# Reviewing a nanobody interface with NAD(P)H-dependent oxidoreductase subunit E

A binder at this site had to accommodate hydrophobic side chains set among acidic and other polar groups, on a surface made of strands and loops. Covering the hydrophobic parts risked cutting the polar ones off from water without giving them new partners. The target was NAD(P)H-dependent oxidoreductase subunit E from Eubacteriales, possibly a single domain of it, and the binder was a 123-residue nanobody.

Target sequence: MKRLQVQVCACNKCIMMGAMEIMENIESLKKLKVQLRLQTQIDLIMDKKICGDLSDDAAPVVIINDEVIEQATPEIVMEKIVKLTQRK

Starting nanobody: QVQLQESGGGLVQAGGSLRVSCAASGRTSSILVTAWFRQAPGKEREFLAAMLSSGSTRYGDSVRGRFTISRDYAKNSVDLQLDGLRPEDTAVYYCAALVRGGSIREPESYGYWGQGTQVTVSS

In silico complex, binder last:
């Protein structure tokens, strides 16, 4: 089974800049993948330390497997997840 | 700006071990990922391991189980323990810092690099 690790920074700065909406979109996608019996498992990890002491300009920070995304939006994150879960 | 300094390289016999260290200075709070790469003559830089600011780690496929990345809090360094060394591990080992978003495994994503430390494994 293919595993996709998604780490979303839950520090106050990242939450204020939209990390909660990102997390909610990922949770909705996880439910859909279970309902459709898709083979890719999404591991969502929330951690206040993901961005460390990064400047406000980087928030919110999301890491998908080996890709670090600064100034993340739900659209960017969901696009990356969909792309990584599709076979070509 | 970020400055990186590698140390710990040297000559070792096959099957032996070395520990290489990466000390960072300057604006170290801007570092998202500290990683180790290596480059043998005539080859491209190869990803070995990464330490994320969260403490999470990533490893290259070719070194799985033999190399271990860790953070030394006493020295404020990111170290790579090289075990089970083989002659094909001979290369210059580089420390790199990723300070903006990018791909952890791709050398072009890293904005700061150390000078490199030579590791030579004799047969």
């Amino acid at each position: 089974m293919k595993r996709l690790q998604v780490q979303v920074c839950a520090c106050n700065k990242c939450i204020m800049m939209g990390a909660m909406e990102i997390m909610e979109n990922i949770e909705s996608l996880k439910k859909l993948k279970v309902q459709l019996r898709l083979q890719t498992q999404i591991d969502l990890i929330m951690d206040k330390k993901i961005c460390g002491d990064l400047s406000d300009d980087a928030a919110p920070v999301v890491i998908i497997n080996d890709e670090v995304i600064e100034q993340a939006t739900p659209e960017i994150v969901m696009e990356k997840i969909v792309k990584l879960t599709q076979r070509k | 700006q970020v400055q990186l300094q590698e140390s710990g390289g040297g000559l070792v016999q096959a099957g032996g071990s070395l520990r290489v260290s990466c000390a960072a200075s300057g604006r170290t709070s801007s570092i998202l990922v500290t990683a180790w790469f290596r480059q043998a003559p005539g080859k491209e830089r190869e990803f070995l391991a990464a330490m994320l600011s969260s403490g999470s780690t990533r490893y290259g496929d070719s070194v799985r189980g033999r190399f271990t990345i860790s953070r030394d809090y006493a020295k404020n360094s990111v170290d790579l323990q090289l075990d089970g060394l083989r002659p094909e591990d001979t290369a210059v080992y580089y420390c790199a810092a990723l300070v903006r978003g990018g791909s952890i495994r791709e050398p072009e994503s890293y904005g700061y690099w150390g000078q490199g430390t030579q590791v030579t494994v004799s047969s």

All structures and outcomes here were computed, and none was measured. Residues are numbered sequentially along each chain, not by an antibody scheme.

At the start, the nanobody's CDR1 loop lay against target Asp53 and Leu54, while CDR2 reached Gln5, Gln7, Ile50, Ile63, Asn65 and Asp66. CDR3 ran along the target from Asp66 to Glu70. Each mutant was made from the best design so far and compared with it.

## 1. p.Ser29His

Binder Ser29, in CDR1, packed against target Asp53. The model predicted that p.Ser29His would leave the interface essentially intact, and the starting design was kept. Histidine rested on the same aspartate and found no further partner, so its ring apparently added little.

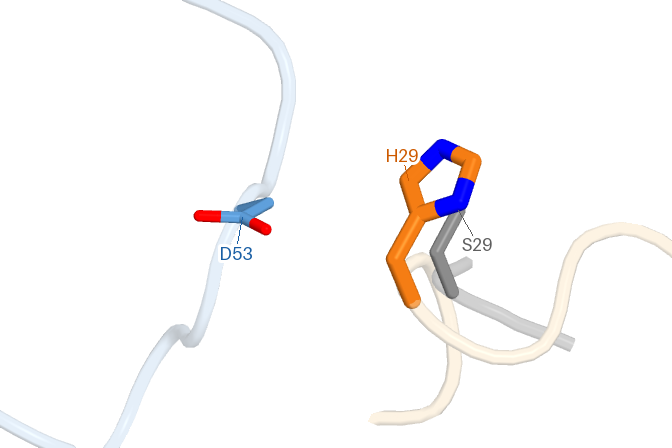
The p.Ser29His mutation beside target Asp53, with the old side chain in gray, the new one in orange and target residues in blue. Dashes in these pictures mark polar contacts in a single prediction; some don't hold up in repeat predictions, and the text doesn't count them.

## 2. p.Arg105Leu

Binder Arg105, in CDR3, packed on target Asp66 and formed a salt bridge with it. The p.Arg105Leu mutant was expected to bind about as well as the best design so far and was not adopted. Leucine kept the packing without the salt bridge, and binder Arg58 lost its hydrogen bond to target Gln5. The charge at 105 seemed dispensable, perhaps because Arg58 also paired with Asp66.

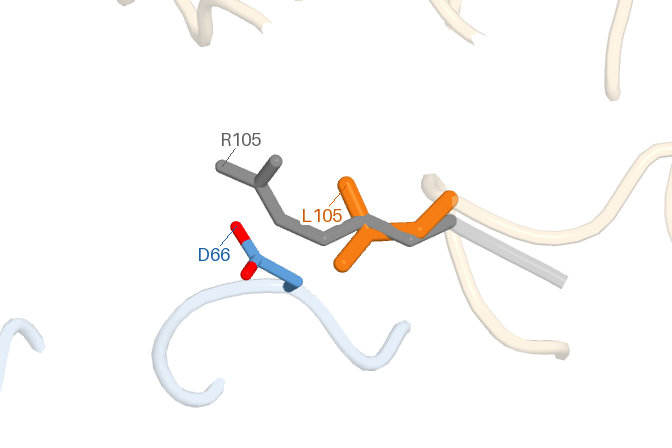
The p.Arg105Leu mutation with target Asp66.

## 3. p.Val99Ala

Binder Val99, in CDR3, had no consistent contact with the target. Adding p.Val99Ala was predicted to make little difference to binding, so valine stayed. Alanine only grazed target Leu54 and Glu70, suggesting that this side chain contributed little directly.

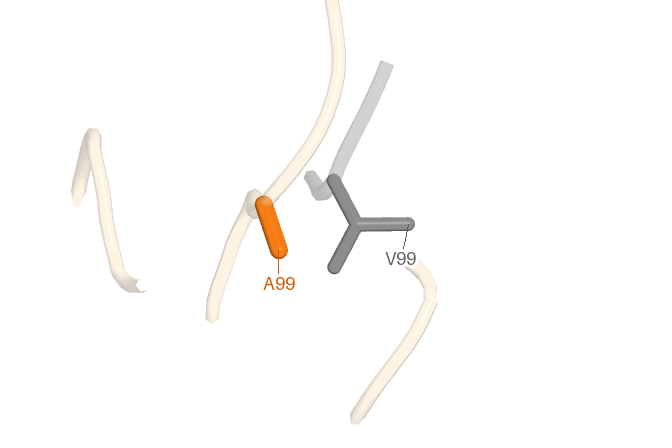
The p.Val99Ala mutation, with no target residue near enough to be drawn.

## 4. p.Leu32Tyr

Binder Leu32, in CDR1, packed against target Leu54. The model indicated that p.Leu32Tyr greatly strengthened the interface, and this mutant became the best design so far.

Tyrosine kept the Leu54 contact, extended to target Val61, Val68 and Glu70, and hydrogen-bonded to Glu70. Binder Ser29 also gained hydrogen bonds to target Asp53, including one between backbones, although binder Arg58 lost its bond to Gln7. Tyrosine probably suited this spot because its ring covered hydrophobic side chains while its hydroxyl gave the neighboring carboxylate a partner.

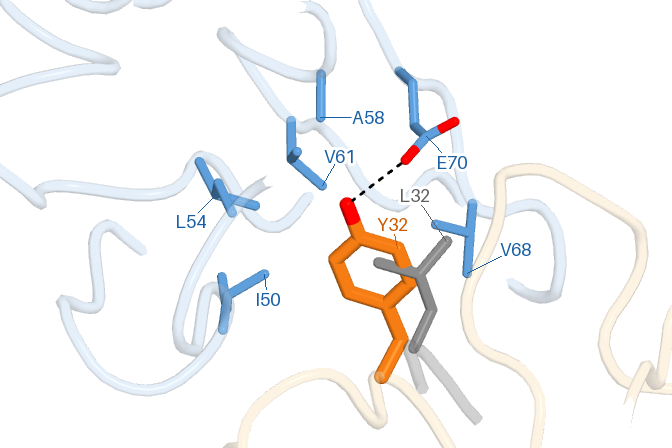
The p.Leu32Tyr mutation among target Ile50, Leu54, Ala58, Val61, Val68 and Glu70.

## 5. p.Ser53Arg

In the Tyr32 design, binder Ser53 of CDR2 hydrogen-bonded to the backbone of target Lys49 and Ile50. The p.Ser53Arg mutant was predicted to bind more tightly and was carried forward, so the best design so far now held Tyr32 and Arg53.

Arginine gave up those hydrogen bonds and lay along the target loop of Lys49, Ile50, Cys51 and Gly52. It formed no salt bridge, so the gain likely came from the surface covered by its long, flexible side chain.

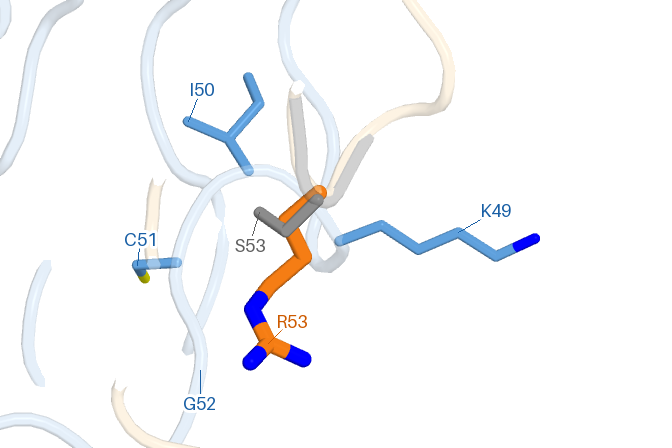
The p.Ser53Arg mutation with target Lys49, Ile50, Cys51 and Gly52.

## 6. p.Arg53Val

Binder Arg53 now spanned the target loop from Lys49 to Gly52. Introducing p.Arg53Val was expected to weaken binding, and arginine was retained. Valine touched only Ile50. Being short and branched, it could not follow the loop, which supported the idea that reach mattered more here than hydrophobicity alone.

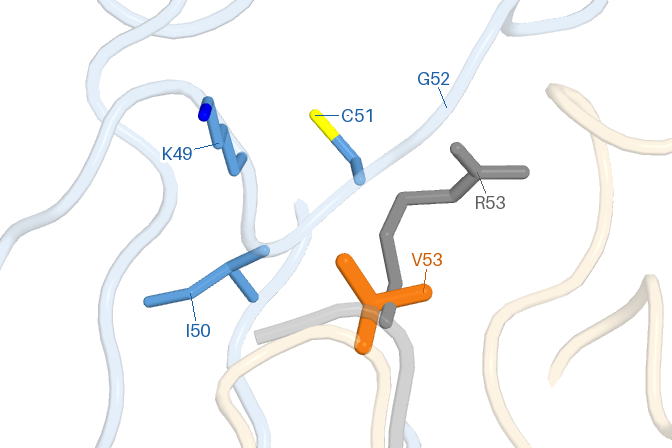
The p.Arg53Val mutation beside the target loop from Lys49 to Gly52.

## 7. p.Ser54Asp

Binder Ser54, in CDR2, hydrogen-bonded to target Gln7 in the best design so far. According to the model, p.Ser54Asp weakened the interface, and it was set aside.

Aspartate kept the Gln7 bond and packed on target Lys49, but it also brought its negative charge close to target Asp47. Elsewhere, binder Arg58 regained its bond to Gln7, and binder Tyr32 lost a contact it had acquired with target Cys51. Repulsion between the aspartates was the likeliest cost.

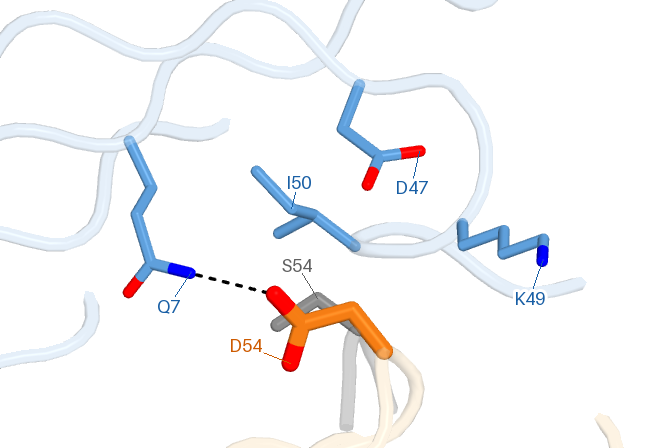
The p.Ser54Asp mutation with target Gln7, Asp47, Lys49 and Ile50.

## 8. p.Leu52Asn

Binder Leu52, in CDR2, packed against target Ile63. The p.Leu52Asn mutant was predicted to bind far less tightly than the best design so far and was dropped. The nanobody adopted a different pose, in which asparagine hydrogen-bonded to target Ser55 and Asp57. An amide is similar to leucine in size but a poor partner for isoleucine, so the mutation probably removed a hydrophobic anchor for the original pose.

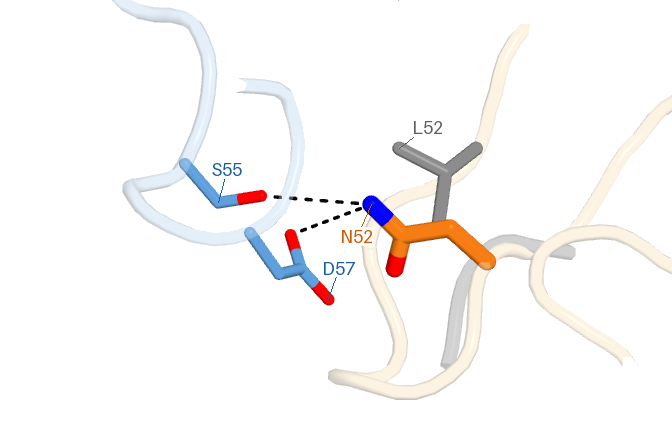
The p.Leu52Asn mutation with target Ser55 and Asp57, with the earlier binder laid onto the mutant's pose.

## 9. p.Ser54Asn

Binder Ser54 still made its hydrogen bond to target Gln7. With p.Ser54Asn, predicted binding was about the same, and serine stayed. Asparagine kept that bond, added one to target Asp47 and packed on Asp47 and Lys49, without a net gain. Because asparagine resembles aspartate in shape but is neutral, this pointed to charge as the problem in mutant 7.

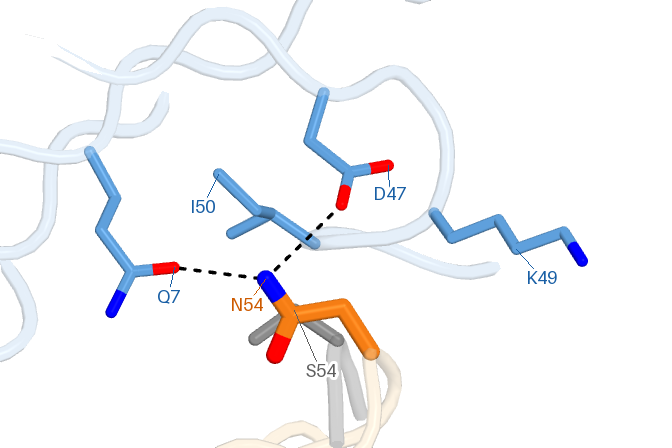
The p.Ser54Asn mutation with target Gln7, Asp47, Lys49 and Ile50.

## 10. p.Ser103Asn

Binder Ser103, in CDR3, only brushed target Asp66 and Glu67. The model left the interface about as strong with p.Ser103Asn, and the mutation was not kept. Asparagine made just a glancing contact with Asp66, so both polar side chains seemed peripheral.

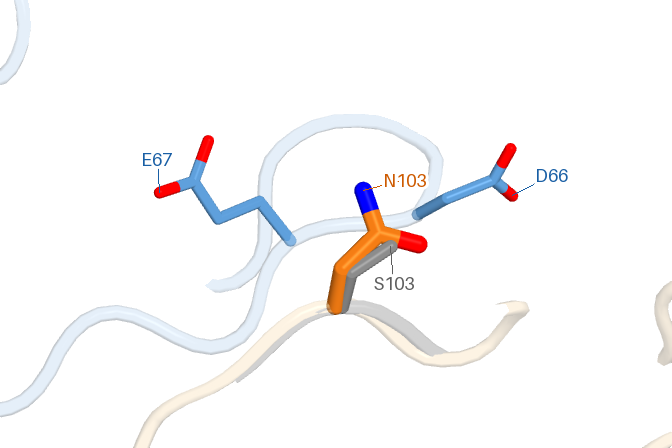
The p.Ser103Asn mutation near target Asp66 and Glu67.

## 11. p.Gly102Tyr

Binder Gly102, in CDR3, made a backbone-to-backbone hydrogen bond with target Val68. The p.Gly102Tyr mutant was expected to bind far less tightly and was rejected. The complex could not be placed reliably, so no new contacts could be assigned. Glycine may have allowed a close approach to the strand, or a backbone shape, that tyrosine could not.

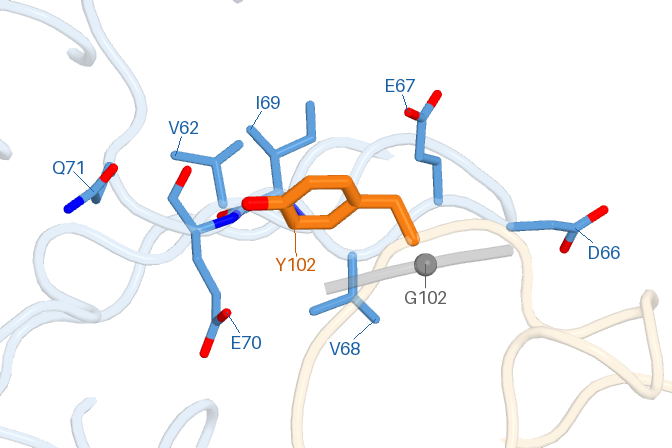
The p.Gly102Tyr mutant laid onto the earlier design's pose, with target Val62 and Asp66 through Gln71.

## 12. p.Leu98Val

Binder Leu98, in CDR3, packed against target Val68 in the best design so far. Adding p.Leu98Val was predicted to make binding much weaker, so leucine remained.

The shorter valine had no lasting contact with the target, and binder Val99 touched Val68 instead. Target Glu70 lost its packing with binder Tyr32 and its hydrogen bond to the Gly101 backbone, and binder Ser56 lost its bond to target Gln7. Leucine's length apparently helped to seat all three binder loops.

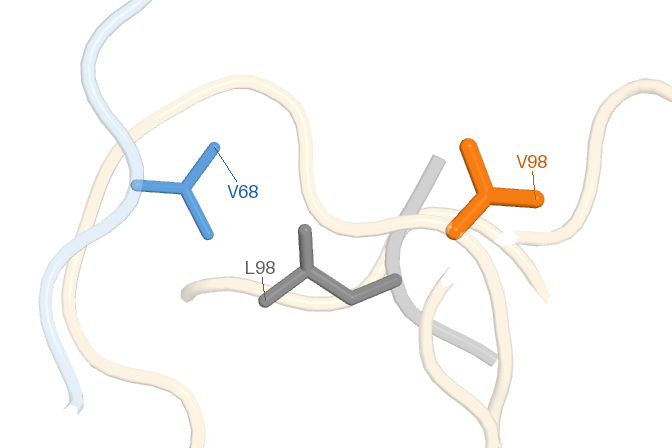
The p.Leu98Val mutation with target Val68.

## 13. p.Arg58Ser

Binder Arg58, in CDR2, hydrogen-bonded to target Gln5 and the Asn65 backbone and formed a salt bridge with Asp66. In the model, p.Arg58Ser weakened the interface, and it was not adopted. Serine managed only a hydrogen bond to Asp66. It presumably lacked the length and charge needed to link these separate polar groups.

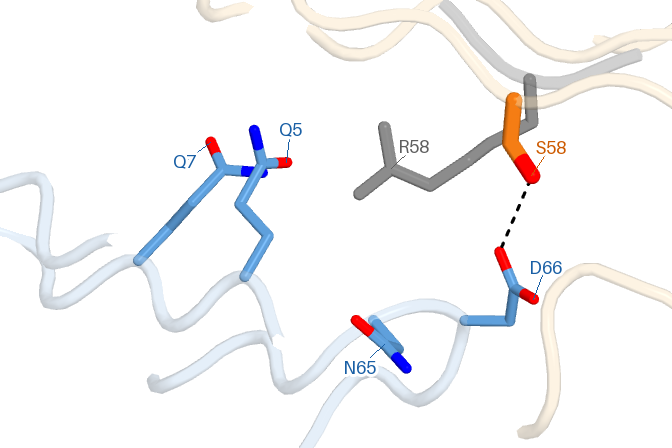
The p.Arg58Ser mutation with target Gln5, Gln7, Asn65 and Asp66.

## 14. p.Tyr32Trp

Binder Tyr32 packed on target Cys51, Leu54, Val61, Val68 and Glu70 and hydrogen-bonded to Glu70. The p.Tyr32Trp mutant was predicted to bind far less tightly than the best design so far and was discarded. No dependable pose emerged. The wider indole may not have fitted, and it could not have placed a hydrogen-bond donor where tyrosine did.

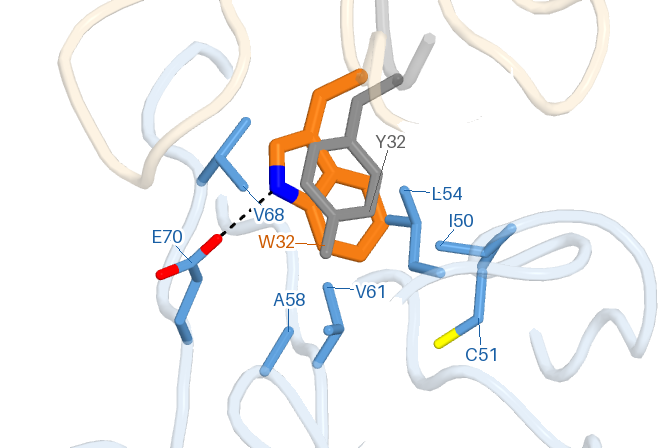
The p.Tyr32Trp mutation among target Ile50, Cys51, Leu54, Ala58, Val61, Val68 and Glu70.

## 15. p.Gly101Tyr

Binder Gly101, in CDR3, hydrogen-bonded through its backbone to target Glu70. Introducing p.Gly101Tyr was expected to make binding weaker, and glycine stayed. Tyrosine packed on Glu70, but the backbone bond disappeared, as did the salt bridge from binder Arg100 to Glu70. The ring seemed to displace polar interactions worth more than its own packing.

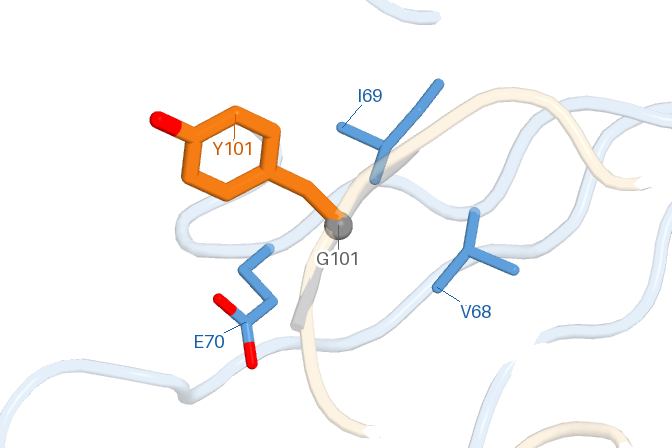
The p.Gly101Tyr mutation with target Val68, Ile69 and Glu70.

## 16. p.Val33Asn

Binder Val33, in CDR1, made only slight contact with target Val68. The model predicted that p.Val33Asn would greatly weaken the interface, and it was rejected. The mutant gave no trustworthy pose, which so marginal a contact did not explain. Valine may have supported the binder's own structure next to Tyr32.

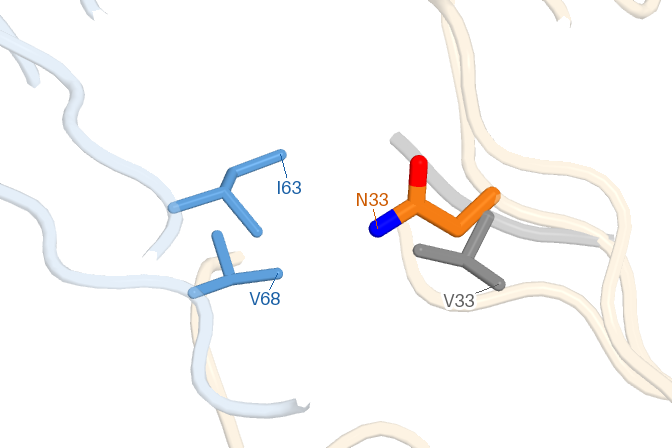
The p.Val33Asn mutant laid onto the earlier design's pose, with target Ile63 and Val68.

## 17. p.Tyr32Phe

Binder Tyr32 held its ring against the target's hydrophobic patch and its hydroxyl toward Glu70. The p.Tyr32Phe mutant was expected to bind far less tightly, so tyrosine was kept.

Phenylalanine still packed on target Leu54, Val61 and Val68 but lost Cys51 and all contact with Glu70. Binder Arg53 gained a hydrogen bond to the Cys51 backbone, while binder Ser56 lost its bond to Gln7. Only the hydroxyl had been removed, making this the clearest evidence that an aromatic ring alone was not enough.

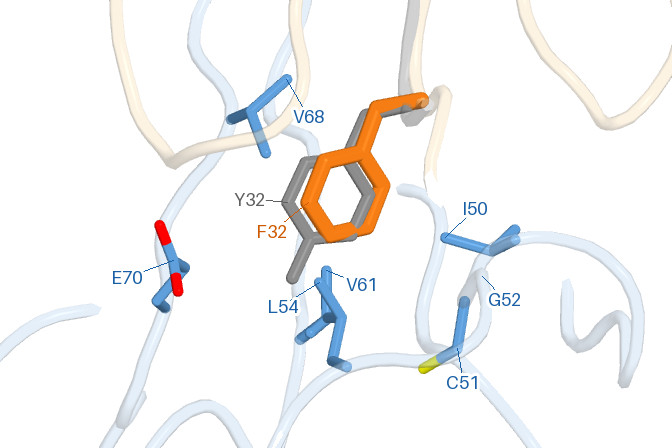
The p.Tyr32Phe mutation among target Ile50, Cys51, Gly52, Leu54, Val61, Val68 and Glu70.

## 18. p.Arg105Tyr

Binder Arg105 still packed on target Asp66 and paired with its charge. Adding p.Arg105Tyr was predicted to make binding much weaker, and arginine remained.

Tyrosine packed on Asp66 without a salt bridge. Binder Ile104 lost its packing on target Val68, and binder Ser56 lost its bond to Gln7. Leucine had been tolerated here in the starting design, so lost charge was unlikely to be the whole explanation. The rigid ring may have disturbed how CDR3 lay on the target.

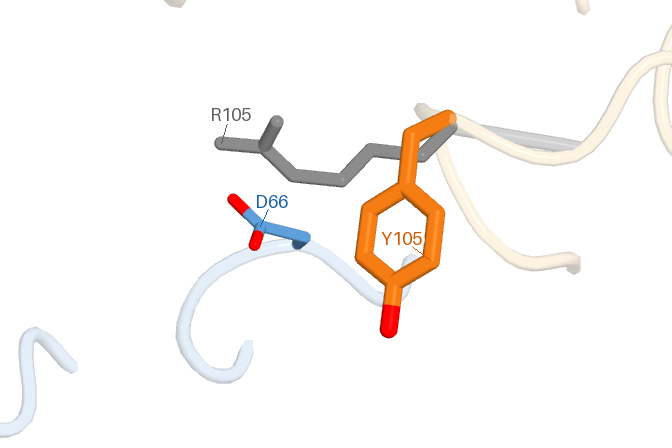
The p.Arg105Tyr mutation with target Asp66.

## The resulting design

The best design overall was mutant 5, carrying p.Leu32Tyr and p.Ser53Arg. It was predicted to bind far better than the starting nanobody, although its modelled interface was only moderately confident.

Final nanobody: QVQLQESGGGLVQAGGSLRVSCAASGRTSSIYVTAWFRQAPGKEREFLAAMLRSGSTRYGDSVRGRFTISRDYAKNSVDLQLDGLRPEDTAVYYCAALVRGGSIREPESYGYWGQGTQVTVSS

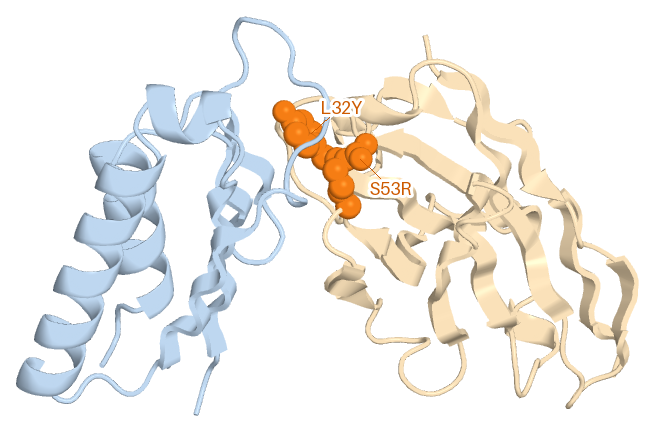
The whole final complex, with the target in pale blue, the binder in pale orange and the side chains that differ from the start as orange spheres.

## What this target wants

The predictions favored tyrosine at binder position 32, with its ring on target Leu54, Val61 and Val68 and its hydroxyl on Glu70. Neither phenylalanine nor tryptophan could substitute. Around it, they favored hydrophobic support from binder Leu52 on target Ile63, Leu98 on Val68, and the neighboring Val33.

In CDR2, the predictions favored a long side chain at 53 to cover target Lys49 through Gly52, a neutral polar one at 54, and arginine at 58 to link target Gln5, Asn65 and Asp66. In CDR3, they favored glycines at 101 and 102, whose backbones bonded to target Glu70 and Val68. Binder Ser56, Arg100 and Ile104 also made contacts but were never mutated. Positions 29, 99 and 103 each tolerated the substitution tried, without benefit.

The changes to avoid, on these predictions, were a negative charge near target Asp47, asparagine at binder 33 or 52, shorter side chains at 53, 58 or 98, and bulky rings at 101, 102 or 105.